# Shaping a minibinder against YbfQ

A tryptophan, flanked by glutamates and close to a patch of aliphatic side chains, marked the binding site on YbfQ, an inactive transposase from Escherichia coli. A 94-residue minibinder faced this surface mainly with its third and fourth helices. All structures were modelled, and each outcome came from comparing predicted interfaces rather than from measurement.

Target sequence: MELKKLMEHISITPDYRQAWKVVHKLSDILLLTICAVISGAEGWEDIEDFGETHLDFLKQYGDFENGIPVHDTIARVVSQGKIT

Starting binder sequence: SLKRRAKQLIRDEIARLARDPSADARRGIRLLRRTLRRVDRAGSDRQIFRAARGGMIQALKLLPLEQPALFRVLIVLLQIAAMVMIRERERRRQ

Predicted structure:
């Protein structure tokens, strides 16, 4: 419930990647990463594992029809993105 | 160093929030100042990560979900957590 409002704010974040070439939106990757970290994830592999384990939950708030990004992709997007 | 970079990120976000006179921005600033002190006192990268995660959890408890200040606090603290996770991954690859 609470995540819908957070997701609205995340969704207005500009995605620096070309939209036609990406499988996962920046907002979906941020949703996954925030949820995983607050739930105990301490590394990029933990974040991928969280996404796979909680896929049904994440699908309620983001587009994960293509599954969960691999941990290297998550790390690259979060670390190289203009998320601040 | 990672600690110095983390502290600068927090200070920069405090300055940006100070432009907003709202009560929620002030709460965000107080939370970030507490997190800044924890990062400053941290003796390891893991302690820096835990400070950032703790700040994210507290932000979710203290700020209404519809407030822009919540998103800004979460993102800056996530960036700090990410910096630590990147360094930990690099160490494992040595």
């Amino acid at each position: 419930m609470e995540l819908k409002k957070l997701m609205e704010h995340i969704s207005i974040t500009p995605d620096y990647r070309q939209a036609w070439k990406v499988v996962h939106k920046l907002s979906d990757i941020l949703l996954l990463t925030i949820c995983a970290v607050i739930s105990g994830a301490e590394g990029w592999e933990d974040i991928e594992d969280f996404g796979e384990t909680h896929l049904d939950f994440l699908k309620q708030y983001g587009d994960f029809e293509n599954g969960i990004p691999v941990h290297d992709t998550i790390a690259r997007v979060v670390s190289q993105g203009k998320i601040t | 160093s990672l600690k110095r970079r983390a502290k600068q990120l927090i200070r920069d976000e405090i300055a940006r929030l100070a432009r907003d006179p709202s009560a929620d921005a002030r709460r965000g600033i107080r939370l970030l100042r507490r997190t800044l002190r924890r990062v400053d006192r941290a003796g390891s990268d893991r302690q820096i990560f835990r400070a950032a995660r703790g700040g994210m959890i507290q932000a979710l408890k203290l700020l209404p979900l519809e407030q822009p200040a919540l998103f800004r606090v979460l993102i800056v603290l996530l960036q700090i957590a990410a910096m630590v996770m990147i360094r930990e991954r690099e160490r494992r690859r040595q």

Each mutant was built on the best design so far, called the baseline, and judged against it.

## Helix 4 and the loop before it

M85F replaced binder Met85, which lay against target Glu42, Gly43, Trp44 and Ile47. Predicted binding was essentially unchanged, and methionine stayed. The ring exchanged Ile47 for Val37 as the binder shifted, suggesting that another nonpolar side chain could fit with some adjustment.

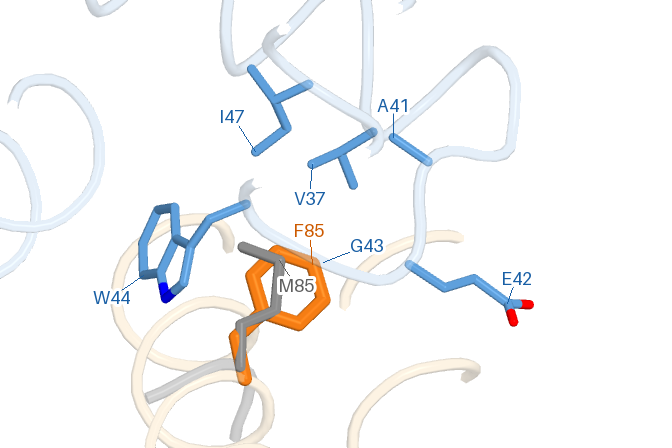
M85F, with the old side chain gray, the new one orange, and target residues including Val37, Glu42 and Trp44 blue. Here and below, any dashes link polar atoms that lie close in one sampled model; a bond that most other predictions lack is treated as absent in the text.

Q67S shortened a binder loop residue that only grazed target His9. The calculation had no preference, so the substitution was left out. Serine was just as peripheral, which probably explained the indifference.

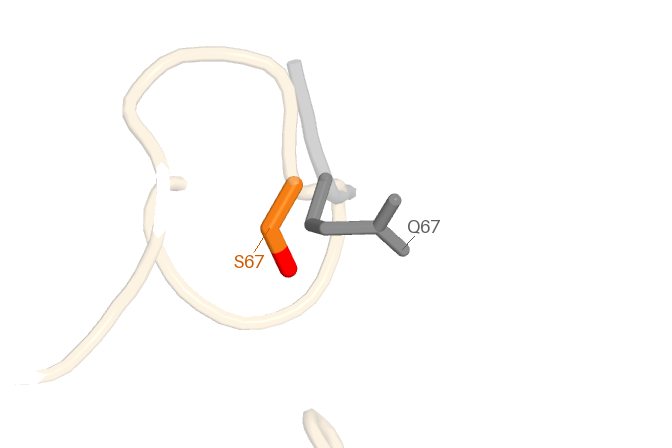
Q67S, with no target residue near enough to be drawn.

L74F enlarged binder Leu74, which had only brushed target Leu6. It was strongly disfavored by the calculation. Phenylalanine reached target Leu6, Ile34 and Ile38, but further along the helix binder Ala82 lost target Trp44, among other changes. The ring may have been too bulky for helix 4 to settle as before.

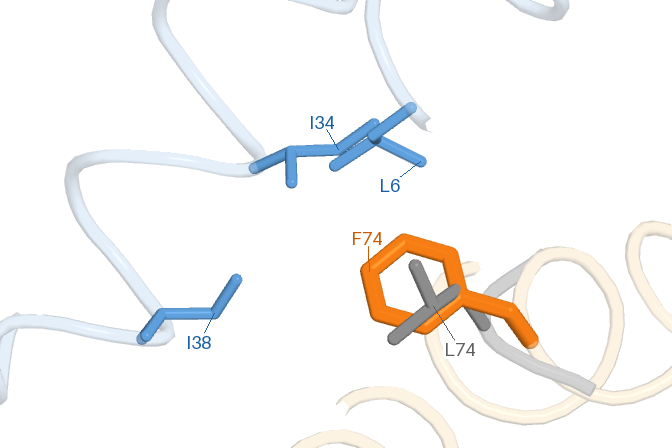
L74F beside target Leu6, Ile34 and Ile38.

M85Q put an amide where binder Met85 met target Trp44, Ile47 and their neighbors. This was predicted to impair binding severely, and the binder could no longer be placed reliably. Glutamine is close to methionine in size, so polarity was the likely problem.

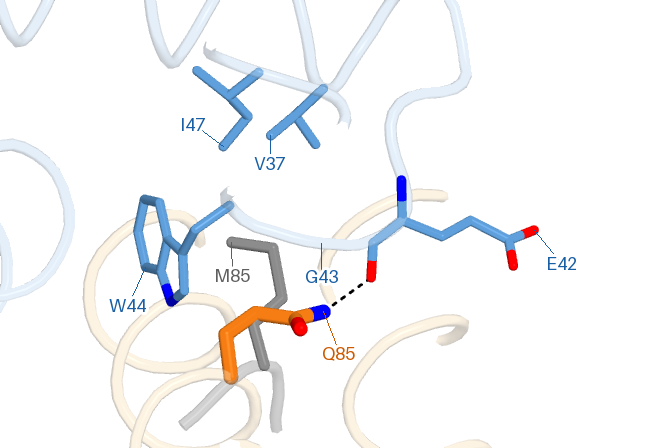
M85Q with target Val37, Glu42, Gly43, Trp44 and Ile47.

P68Y changed binder Pro68, at the start of helix 4 and scarcely in contact with target His9. The mutant came out level with the baseline and was set aside. Tyrosine reached target Ile12 and Thr84 and hydrogen-bonded to the latter's backbone, but losses at target Leu30, Thr33 and Glu45 may have offset this.

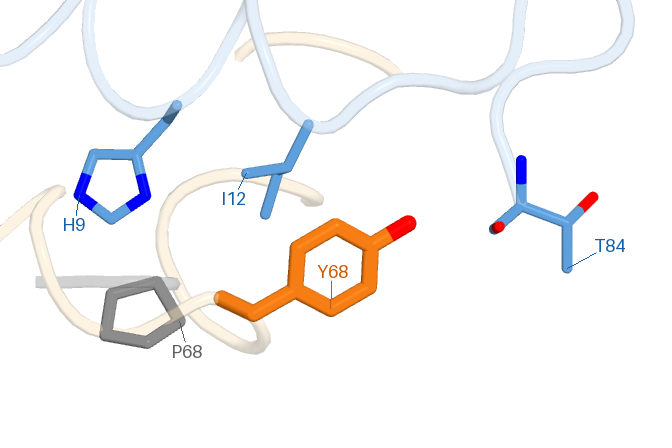
P68Y near target His9, Ile12 and Thr84.

P68Q gave the same proline's place near target His9 to a flexible, polar residue. It was neither favored nor disfavored, and proline remained. Glutamine only skimmed target His9 and Ile12, so this edge of the interface seemed tolerant of quite different side chains.

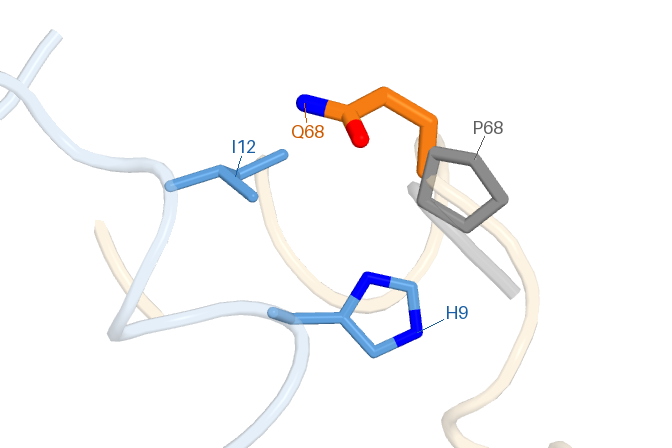
P68Q near target His9 and Ile12.

## Helix 3, opposite target Ile38 and Glu42

L60Y introduced an aromatic ring at binder Leu60, which rested on target Ile38. The substitution was predicted to improve binding greatly, and it entered the baseline. Tyrosine kept the Ile38 contact, while binder Arg46 and Arg53 gained hydrogen bonds to the backbones of target Glu42 and Gly40, respectively. The larger residue may have seated helix 3 better, though its own contacts did not explain the gain.

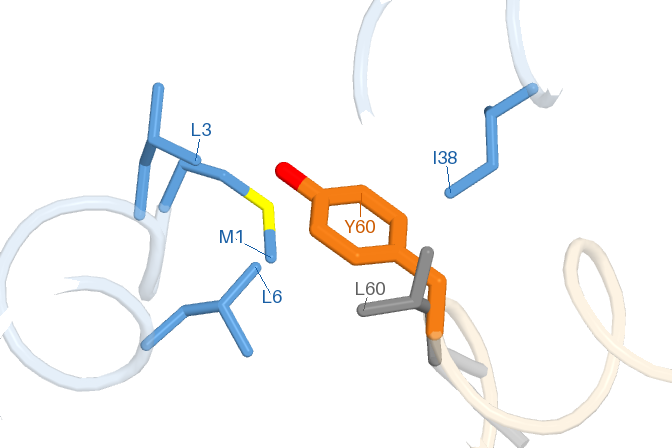
L60Y among target Met1, Leu3, Leu6 and Ile38.

F49R placed a positive charge at binder Phe49, whose ring leaned on target Glu42. Computed binding hardly moved, and phenylalanine was retained. Arginine kept that contact and added a salt bridge, but binder Arg46 lost its own bridge to Glu42. One arginine had apparently just taken over from another.

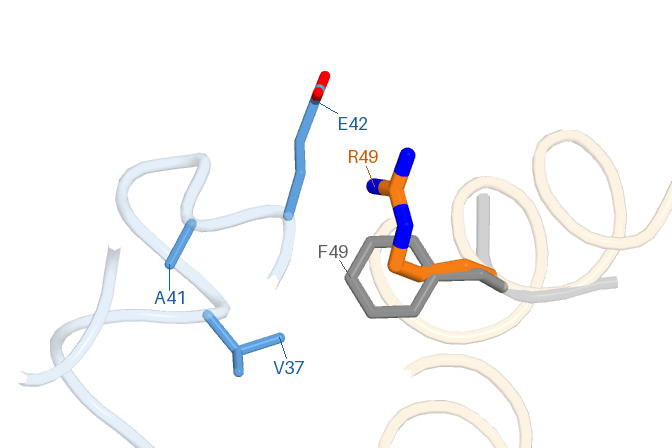
F49R beside target Val37, Ala41 and Glu42.

R50Y removed the charge of binder Arg50, which formed a salt bridge with target Glu42 in this baseline. The calculation rated the two designs alike, leaving arginine in place. Tyrosine lay against Glu42 and hydrogen-bonded to it, plausibly compensating for the lost ion pair.

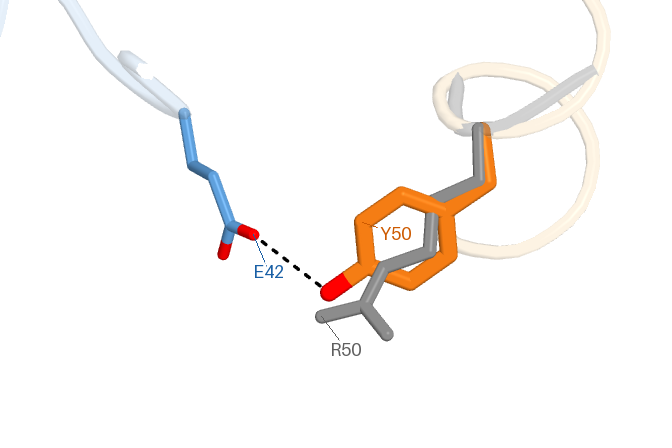
R50Y next to target Glu42.

## Around target Trp44 and Glu42

I86N exchanged binder Ile86, which touched target Trp44 and Ser79, for a small amide. The calculation favored this mutant, and it was carried forward alongside L60Y. Asparagine stayed against Trp44 and hydrogen-bonded to both target residues. Pairing with the indole NH and the serine hydroxyl, which an isoleucine side chain cannot do, probably outweighed the polar contacts lost along helix 3.

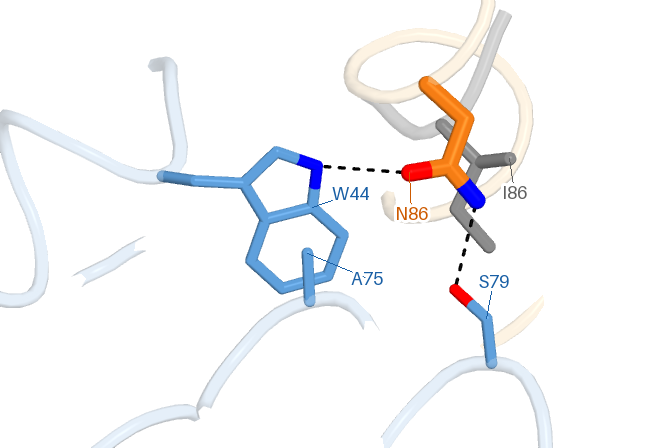
I86N with target Trp44, Ala75 and Ser79.

F49N put the same amide in place of binder Phe49, the ring lying against target Glu42. Binding was predicted to suffer, so the baseline stood. Asparagine hardly reached target Ala41 and Glu42, and the salt bridge to Glu42 from binder Arg53 gave way to one from Arg50. Since arginine had been tolerated at position 49, reach seemed to matter more than aromatic character.

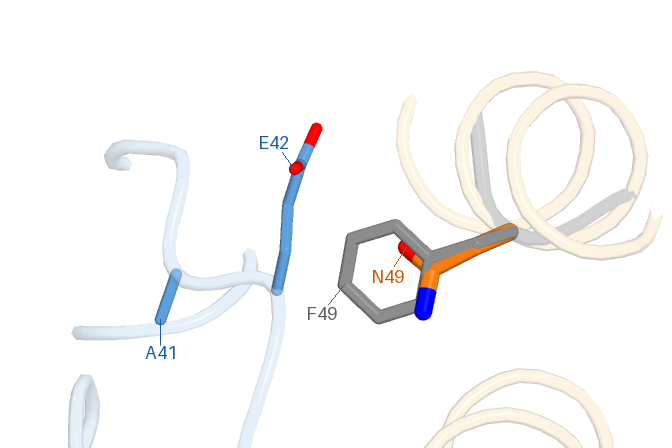
F49N near target Ala41 and Glu42, with the old binder laid onto the new pose.

M85R brought a charge to the spot where binder Met85 nestled among target Glu42, Gly43, Trp44 and Ile47. The calculation heavily disfavored it and yielded no dependable arrangement of the complex. Despite the nearby glutamate, the pocket appeared to need a nonpolar occupant, as the glutamine mutant had suggested.

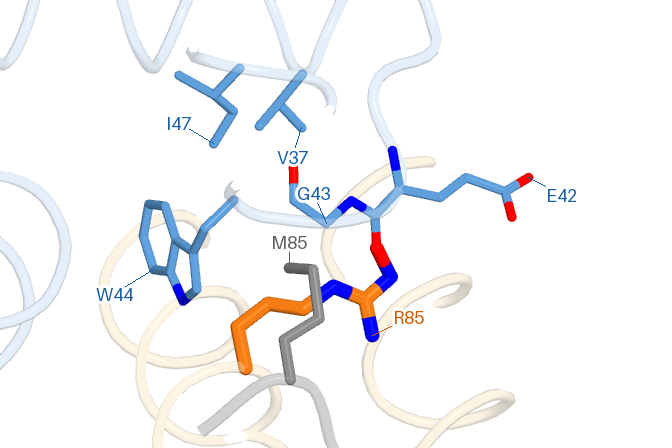
M85R with target Val37, Glu42, Gly43, Trp44 and Ile47.

M85W set the largest aromatic side chain in that same methionine pocket beside target Trp44. It was predicted to impair binding and was dropped. The indole kept all of methionine's partners, added target Val37 and Ala41, and hydrogen-bonded to the Glu42 backbone, but binder Phe49 lost its contact with Glu42. Tryptophan may have crowded a space that could still accommodate phenylalanine.

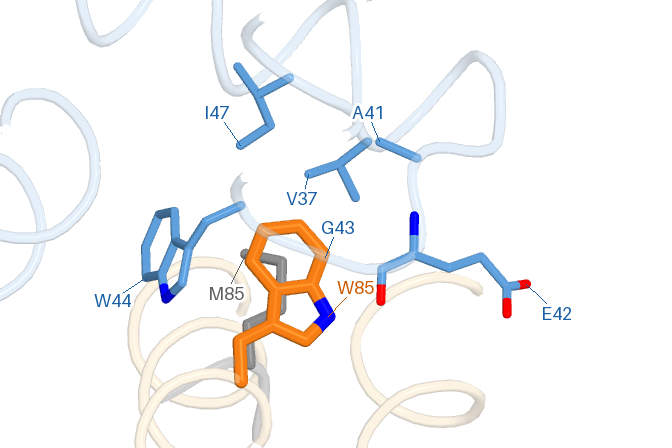
M85W among target Val37, Ala41, Glu42, Gly43, Trp44 and Ile47.

## The loop facing the target's first helix

L65P altered binder Leu65, a loop residue with no consistent target contact in this baseline. The mutant was slightly favored by the calculation and became the baseline. Proline met target Lys5, while binder Tyr60 gained target Leu3 and Leu6, and binder Leu63 also reached Leu6. Proline restricts the backbone and may have steadied the loop against this helix.

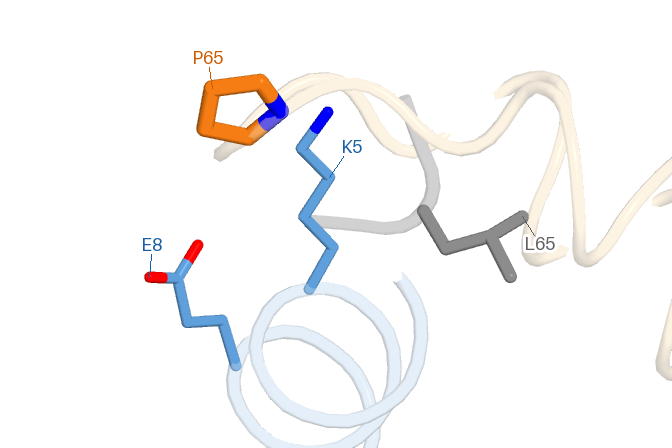
L65P near target Lys5 and Glu8, with the old binder laid onto the new pose.

## The whole interface

The best design combined L60Y/L65P/I86N. It was predicted to bind far better than the start, and its interface was modelled with confidence.

Final binder sequence: SLKRRAKQLIRDEIARLARDPSADARRGIRLLRRTLRRVDRAGSDRQIFRAARGGMIQAYKLLPPEQPALFRVLIVLLQIAAMVMNRERERRRQ

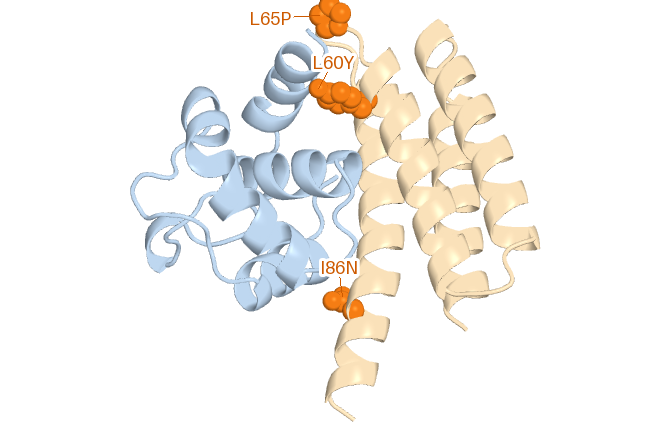
The final complex, with the target pale blue, the binder pale orange and the side chains of L60Y/L65P/I86N as orange spheres.

The predictions favored a largely nonpolar face bordered by polar partners. Binder Met56 and Ile57 covered target Val37 and Ile38, binder Phe71, Leu74, Ile75 and Leu78 extended that face along helix 4, and arginines paired with target Glu42 and Asp72. The preferred binder substitutions were tyrosine at 60, a hydrogen-bonding asparagine at 86 and, more modestly, proline at 65.

Binder position 85 did best with a nonpolar side chain no larger than phenylalanine, and position 49 with one long enough to lie along target Glu42, while 50, 67 and 68 tolerated the changes tried. The calculations argued against glutamine, arginine or tryptophan at 85, phenylalanine at 74 and asparagine at 49, even where the new side chain touched more of the target.